# Editing an antibody against an iron-molybdenum cofactor biosynthesis domain

The target is a dinitrogenase iron-molybdenum cofactor biosynthesis domain-containing protein from Eubacteriales, possibly just one domain of it.

Target sequence: MKIAIPYADGLVFQHFNEASLFKIYTVDDFDILSSGLVTISQGTPAQTAESLREQGVNVVICGNIGVASLLNLQDAKIQVMGGAYGEADAQVESFLNGQLHFETKESRREQKDGESNGNVSACGSTQCF

The site spans a helix carrying Glu93, Phe95, Leu96 and Asn97, the following loop from Gly98 to Phe102, strand residues including Met1, Gln79 and Met81, and a loop bearing Phe30. The binder is an antibody Fv.

Starting design: VH: QVQLQHSGGGLEQPGGSLRISCAASGFTIESLMDSWVRQAPGKGLQWVSTIHIILQKTHYADSVRGRFTVSRDTSKNMVYLQMNSLRVEDTALYYCVKRPYDLEFWGQGTLVTVSS VL: DIQMTQSPATLSVSPGETVTLSCRASQSIRHLVAWYRHKAGQAPMILVSGASDRESGAPARFSGSGYGTEFTLTITSLQSEDFAVYYCLQENSKPPTFGQGTKVEVK

Predicted structure:
């Protein structure tokens, strides 16, 4: 299984629609076997989703993602886990333990109060609670 | 609002089998990982088994590996623990634990008693 | 399996006090530690994950820290519901393993 994270300087790059650098993790069982950086040419949401599918990506862990990108990833049979933040490697470990970090402690309150629509990054799934 | 409903506990003899289950009700969520945690009388917590929904992989505590099987019915958001070759030391309160995205929910537990 | 050793075994304190609970791993588990409060007759409640990330629904008086093999949970201004047993859990290696627990009781 392969997991892709939009990546900058060790961190989850928050704007999926603007991402060109991804860290791709190969996972077997509950272990990270390897990881590497891959540059995806900027293009339409459909082109990005196809490039990730061609890399063999099964899961995307990301911060903010637009509806067009989300739908194209889903059409490519790529599962999307939005609303992640902080260190990319830590997010993969949390995913393996079934616990993804939603936001920094400081931002959780603001997101809960100010965000109420279908922004996937707000709740970390394809649907908010 | 979020409730995990246990079923299937009870009394069994050593060497017997029992299946316990847990279902989520009152919400629709994508679970990443379902687990079983137990507490024997007078003892601490023990992580028994896990099924990771996305990885489709399981792991077990050494004390139950080969005897217990965790499984899931995704359409019903149910998790099961099949317990075979039961031993007296398997006597415990068994909690189900569901981890949707960045949340964690626990059931109230079901008692399994193994005695001759 | 990774062994998690908690100290003290029991702590007798008064409401309103600040306490620090300790957890030591038998080998490095990086930051992959969670803390739980377990009140009699209730399911355990997660308080902290990733050593220092306070979980949704956990009161602000709980904070965690640590990396490698040494971890702490600090509870400021103890409330009546905080008199319970506390467990640390490592999630670095499979299977996850709990410490033996620290009982916090009223003096």
């Amino acid at each position: 299984m392969k997991i892709a994270i939009p990546y900058a300087d060790g961190l989850v790059f928050q704007h999926f629609n603007e991402a060109s650098l991804f860290k791709i993790y190969t996972v077997d069982d509950f272990d990270i076997l390897s990881s590497g950086l891959v540059t995806i040419s900027q293009g339409t949401p459909a082109q990005t989703a196809e490039s990730l599918r061609e890399q063999g990506v099964n899961v995307v862990i990301c911060g903010n993602i637009g509806v067009a990108s989300l739908l194209n990833l889903q059409d490519a049979k790529i599962q999307v886990m939005g609303g992640a933040y902080g260190e990319a490697d830590a997010q993969v470990e949390s995913f393996l333990n079934g616990q993804l970090h939603f936001e920094t402690k400081e931002s959780r309150r603001e997101q809960k109060d100010g965000e109420s629509n279908g922004n996937v990054s707000a709740c970390g799934s394809t649907q908010c609670f | 609002q979020v409730q995990l409903q246990h079923s299937g506990g009870g009394l069994e003899q050593p060497g017997g089998s029992l299946r316990i289950s847990c279902a989520a009700s009152g919400f629709t969520i994508e679970s990443l990982m379902d687990s079983w945690v137990r507490q024997a009388p007078g003892k601490g917590l023990q992580w028994v088994s896990t099924i990771h929904i996305i990885l489709q992989k399981t792991h077990y505590a050494d004390s139950v590996r080969g005897r217990f099987t965790v499984s899931r019915d995704t359409s019903k958001n149910m998790v099961y623990l099949q317990m075979n070759s039961l031993r007296v030391e398997d006597t415990a309160l068994y909690y189900c634990v569901k981890r949707p995205y960045d949340l964690e929910f626990w059931g109230q537990g079901t008692l399994v008693t193994v005695s001759s | 399996d990774i062994q998690m050793t908690q100290s003290p075994a029991t702590l007798s304190v008064s409401p309103g006090e600040t306490v620090t609970l300790s957890c030591r791993a038998s080998q490095s588990i990086r930051h992959l530690v969670a803390w739980y409060r377990h009140k009699a007759g209730q399911a355990p409640m997660i308080l902290v994950s990733g050593a220092s990330d306070r979980e949704s629904g956990a009161p602000a008086r709980f904070s965690g820290s640590g990396y490698g093999t040494e971890f702490t949970l600090t509870i400021t201004s103890l409330q009546s519901e905080d008199f319970a047993v506390y467990y640390c859990l490592q999630e670095n290696s499979k299977p996850p393993t709990f410490g033996q627990g620290t009982k916090v009781e009223v003096k």

H: and L: mark heavy- and light-chain residues, numbered sequentially along each chain; unprefixed residues belong to the target. Nothing here is measured: all structures and binding effects are computed predictions.

## L:Lys94→Arg / L:Pro96→Trp

In CDR-L3, L:Lys94 rests against Phe30, while L:Pro96 has no stable contact. How does enlarging both affect the starting design?

Predicted affinity increases, and this candidate becomes the best design so far. The arginine stays on Phe30, the tryptophan meets Asn97, and the pose shifts, separating H:Ile54 from Met1 and loosening L:Glu91's packing against Asn97. Broader, flatter side chains may cover this surface better.

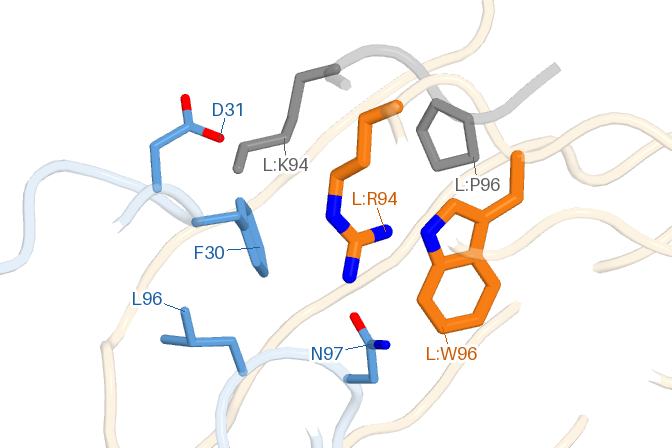
L:Lys94→Arg / L:Pro96→Trp near Phe30 and Asn97, with old side chains gray, new ones orange and target residues blue. In every panel, a dashed line is a polar contact in that particular model; some don't hold up in repeat predictions, and the text doesn't count them.

## H:Arg99→Lys / L:Arg54→Ala

H:Arg99 in CDR-H3 hydrogen-bonds to the Asn97 backbone and lies along Gly98 and Gln99; L:Arg54 in CDR-L2 now has no lasting contact. What follows from replacing both?

Predicted binding is about the same, so neither edit is kept. Lysine, also a long hydrogen-bond donor, preserves the Asn97 bond without the neighboring packing. The alanine stays clear, and L:Arg94 gains a bond to the Leu96 backbone.

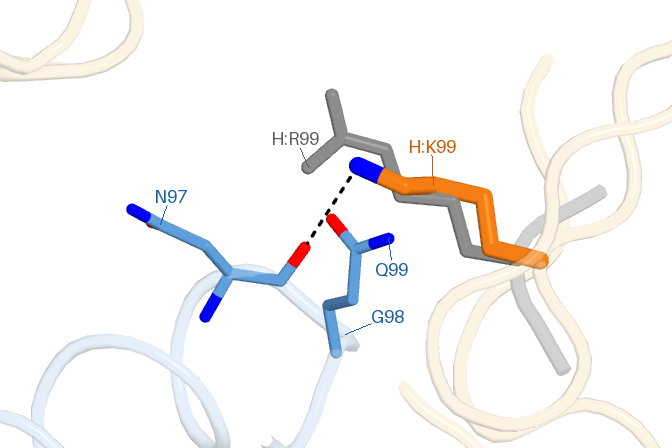
H:Arg99→Lys beside Asn97, Gly98 and Gln99.

## H:Glu104→Asn / L:Trp96→His

H:Glu104 in CDR-H3 grazes Gln99, and L:Trp96 leans on Asn97. How do a neutral amide and a smaller ring compare?

The calculation disfavors them. The asparagine loses Gln99 and the histidine only brushes Asn97. Reduced coverage may explain this, although L:Arg94 again bonds to the Leu96 backbone.

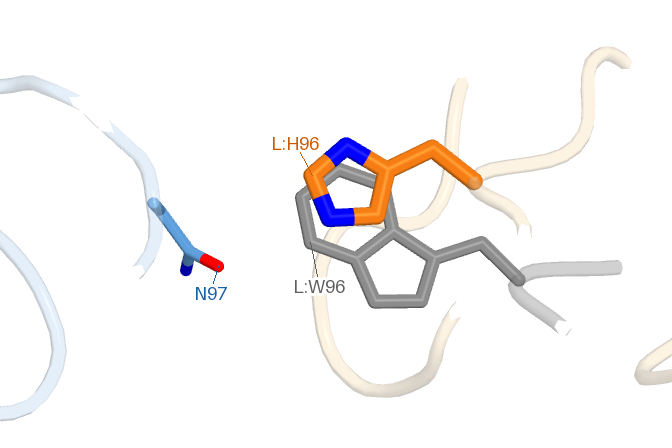
L:Trp96→His next to Asn97.

## H:Leu32→Tyr / H:Tyr101→Phe

H:Leu32 in CDR-H1 contacts Met81, Gly98 and Gln99. H:Tyr101 in CDR-H3 touches Phe102 and Gly124 and pairs its backbone with Leu100. What happens when one gains a ring and the other loses its hydroxyl?

This candidate is a poorer predicted binder. In a shifted pose, the tyrosine meets Phe95 and Gly98, and the phenylalanine moves to Met81 and Phe95. H:Asp102 gains a salt bridge with Arg108, but the lost backbone bonds to Leu100 and from L:Glu91 to Asn97 may matter more.

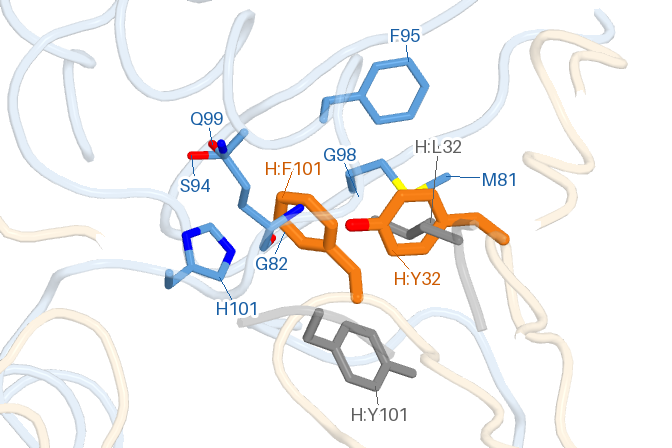
H:Leu32→Tyr / H:Tyr101→Phe among Met81, Phe95, Gly98 and Gln99.

## H:Asp102→Ser / L:Arg94→Phe

H:Asp102 in CDR-H3 sits against His101, and L:Arg94 against Phe30. What is the effect of making both neutral?

Predicted binding is far weaker, and no reliable pose emerges. Phenylalanine might seem a natural partner for Phe30, but either charged side chain could be helping to orient the antibody.

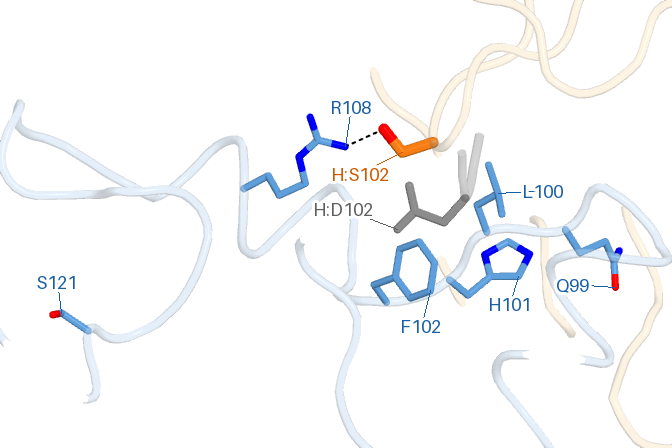
H:Asp102→Ser near Leu100, His101, Phe102 and Arg108.

## H:Ile54→Val / H:Arg99→Ser

H:Ile54 in CDR-H2 touches Gln79 and Phe95, while H:Arg99 bonds to the Asn97 backbone. How does shortening both play out?

It is expected to reduce affinity. The pose shifts, and valine keeps both partners, but serine merely skims Gly98. The missing Asn97 bond, which lysine could still make, is a plausible cause.

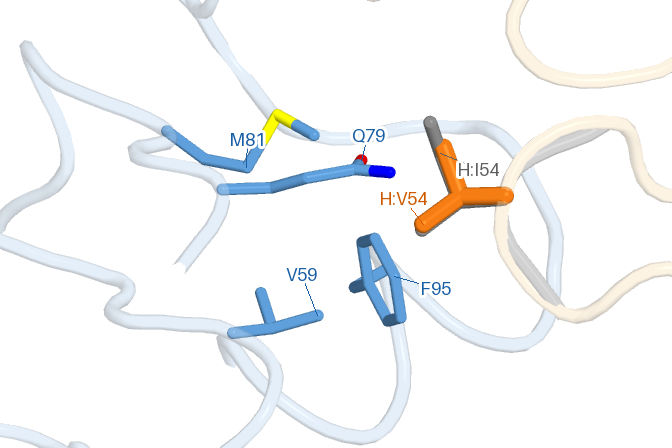
H:Ile54→Val beside Gln79, Met81 and Phe95.

## H:Ile29→Leu / L:Leu32→Asn

H:Ile29 in CDR-H1 makes no consistent contact, and L:Leu32 in CDR-L1 just reaches Glu93. What do an isomer and a polar replacement do?

Predicted affinity is essentially unchanged, and the edits are dropped. The leucine brushes Val120 and Cys128, the asparagine brushes Glu93, and H:Asp102 gains a salt bridge with Arg108. Both edited positions appear peripheral.

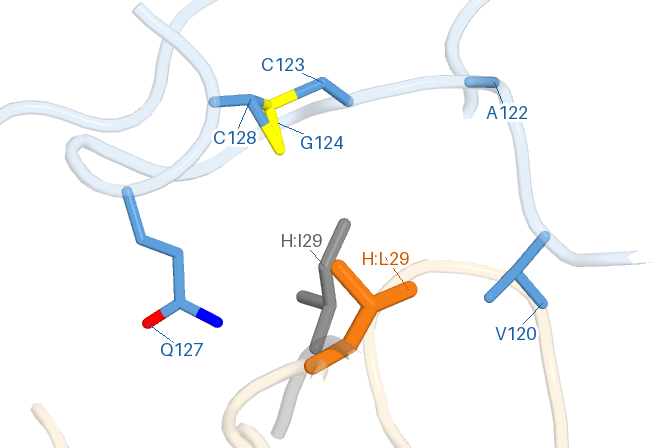
H:Ile29→Leu near Val120 and Cys128.

## H:Leu32→Ala / H:Arg99→Val

Both original residues cover Gly98 and Gln99; H:Leu32 also reaches Met81, and H:Arg99 bonds to Asn97. How do small nonpolar replacements fare?

They are strongly disfavored by the calculation, which finds no dependable pose. Together they probably uncover the loop and remove a side-chain hydrogen bond to its edge.

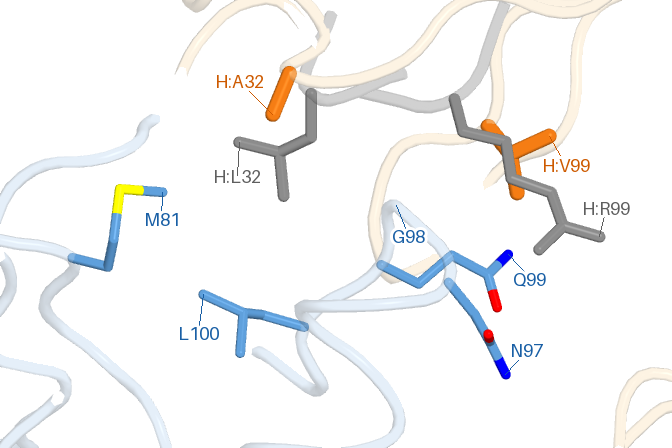
H:Leu32→Ala / H:Arg99→Val laid onto the earlier design's pose, near Met81, Asn97, Gly98 and Gln99.

## H:Ile29→Leu / L:Arg94→Lys

H:Ile29 stays off the target, while L:Arg94 lies on Phe30. What comes of pairing leucine with the original lysine?

Predicted affinity decreases. The leucine meets Phe129 and the lysine still contacts Phe30, so the contacts offer no clear explanation. Since H:Ile29→Leu appeared in a neutral candidate, suspicion falls on losing arginine, whose flat guanidinium group can stack on aromatic rings.

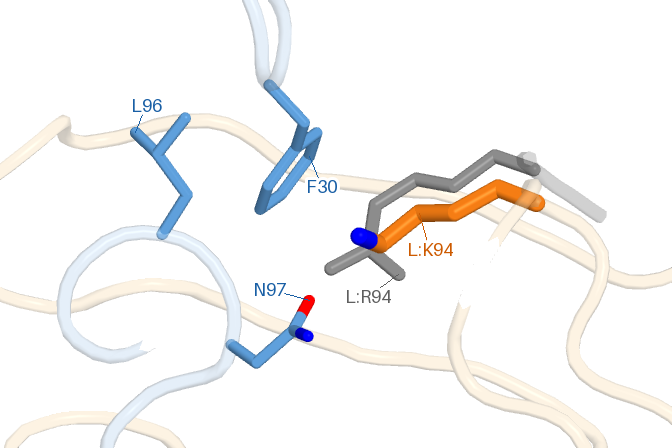
L:Arg94→Lys beside Phe30, Leu96 and Asn97.

## H:Leu32→His / H:Leu55→His

H:Leu32 adjoins Met81, and H:Leu55 in CDR-H2 nestles among Met1, Phe30, Phe95 and Leu96. How does histidine serve at these positions?

The candidate is a much poorer predicted binder, with no trustworthy pose. A rigid, polar ring likely fits badly in such greasy surroundings, though either edit could be responsible.

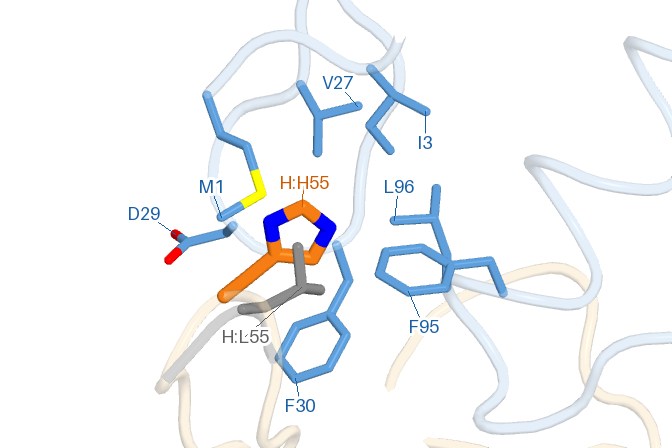
H:Leu55→His laid onto the earlier design's pose, among Met1, Phe30, Phe95 and Leu96.

## L:Glu55→Arg / L:Ser56→Tyr

Neither of these CDR-L2 residues holds a contact with the target. What do a charge reversal and an added ring bring?

Predicted binding is stronger, making this the best design so far. The arginine only grazes Gln99 and the tyrosine finds no steady partner, so direct contacts explain little of the gain.

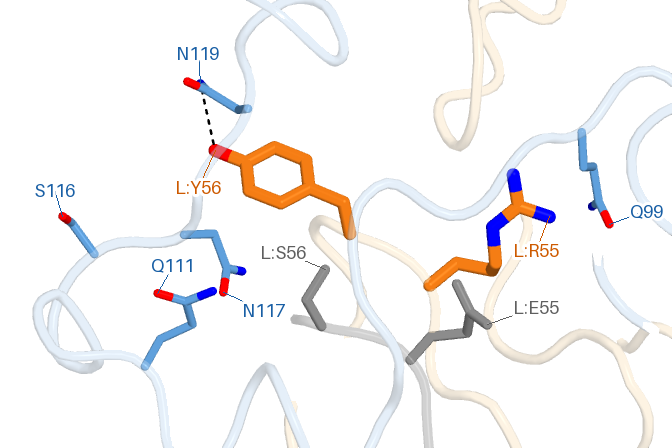
L:Glu55→Arg / L:Ser56→Tyr with Gln99, Gln111, Ser116 and Asn117.

## H:Ile54→His / H:Asp102→Ala

H:Ile54 now contacts Gln79, Met81 and Phe95. H:Asp102 pairs its backbone with Leu100, touches His101 and forms a salt bridge with Arg108. What results from replacing them together?

Predicted affinity drops sharply, and the pose becomes uncertain. Alanine cannot form the salt bridge, and histidine may suit the largely nonpolar patch poorly; their effects cannot be separated.

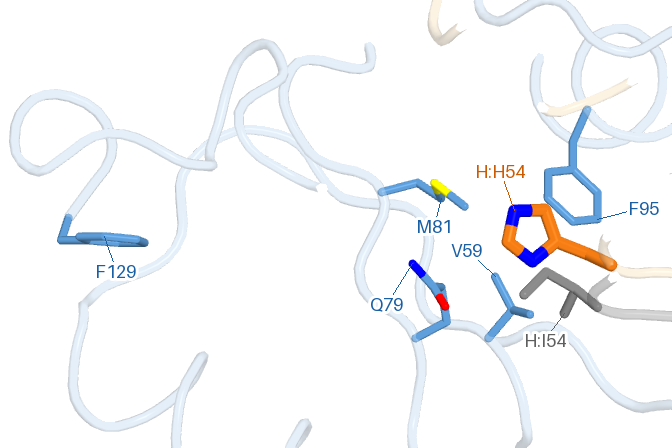
H:Ile54→His near Gln79, Met81 and Phe95.

## H:Ile54→Ser / L:Leu32→Tyr

H:Ile54 lies against Gln79, Met81 and Phe95, whereas L:Leu32 now has no regular partner. How do hydroxyl-bearing replacements perform?

Predicted binding is weaker. Serine hydrogen-bonds to Gln79 and keeps Phe95 but loses Met81; tyrosine bonds to Glu93, and H:His59 gains contact with Phe30. New hydrogen bonds, which compete with water, may not repay the lost nonpolar packing.

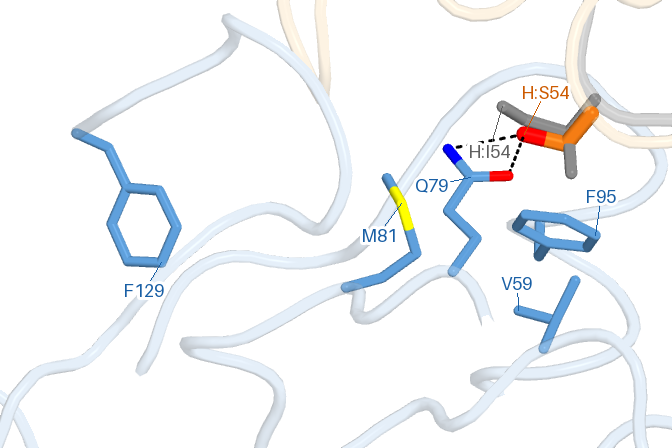
H:Ile54→Ser beside Gln79, Met81 and Phe95.

## H:Pro100→Tyr

H:Pro100 sits within CDR-H3 without a persistent target contact. What does tyrosine do in its place?

The edit is expected to enhance affinity and is carried forward. Tyrosine lightly touches Gly98 and Gln127, and H:Asp102 gains a hydrogen bond to His101. Removing proline's backbone constraint may let the loop settle more closely.

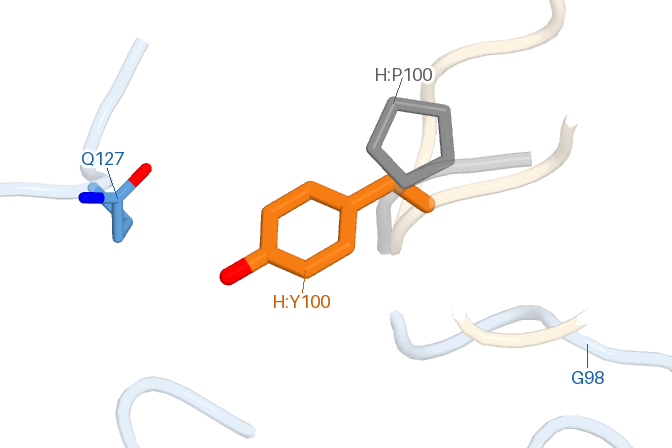
H:Pro100→Tyr near Gly98 and Gln127.

## What this target wants from a binder

The best design overall combines L:Lys94→Arg / L:Pro96→Trp, L:Glu55→Arg / L:Ser56→Tyr and H:Pro100→Tyr. Its predicted binding is far stronger than the starting design's, with a confidently modelled interface.

Final design: VH: QVQLQHSGGGLEQPGGSLRISCAASGFTIESLMDSWVRQAPGKGLQWVSTIHIILQKTHYADSVRGRFTVSRDTSKNMVYLQMNSLRVEDTALYYCVKRYYDLEFWGQGTLVTVSS VL: DIQMTQSPATLSVSPGETVTLSCRASQSIRHLVAWYRHKAGQAPMILVSGASDRRYGAPARFSGSGYGTEFTLTITSLQSEDFAVYYCLQENSRPWTFGQGTKVEVK

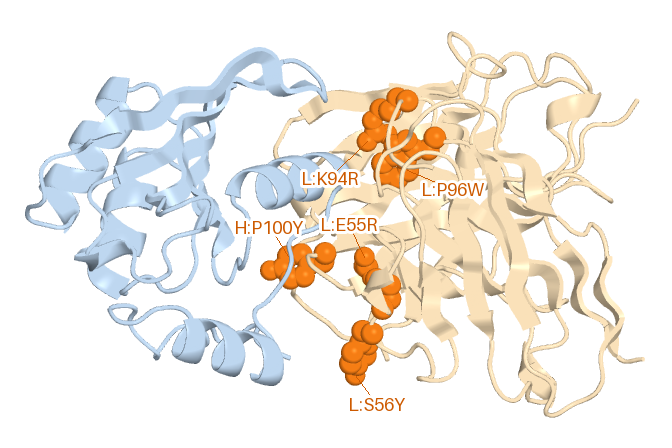
The final complex, with the target pale blue, the binder pale orange and side chains that differ from the start as orange spheres.

The predictions favor aliphatic side chains at H:Leu32, H:Ile54 and H:Leu55, covering the nonpolar surface around Met81, Phe95 and Leu96, where H:His52 also bonds to the Phe95 backbone. Along Asn97 to Phe102, they favor a long donor such as arginine or lysine at H:99, tyrosine at H:100 and H:101, and aspartate at H:102.

On the light chain, they favor broad side chains, with L:Arg94 on Phe30 and L:Trp96 on Asn97, while L:Arg30 keeps its salt bridge with Glu93. The L:Arg55 and L:Tyr56 pair is also favored, for unclear reasons.

The calculations argue against shrinking the central nonpolar residues or making them polar, putting a short side chain at H:99, and removing the H:Asp102 carboxylate. Because only H:Pro100→Tyr is tested alone, the other preferences are inferences from paired edits.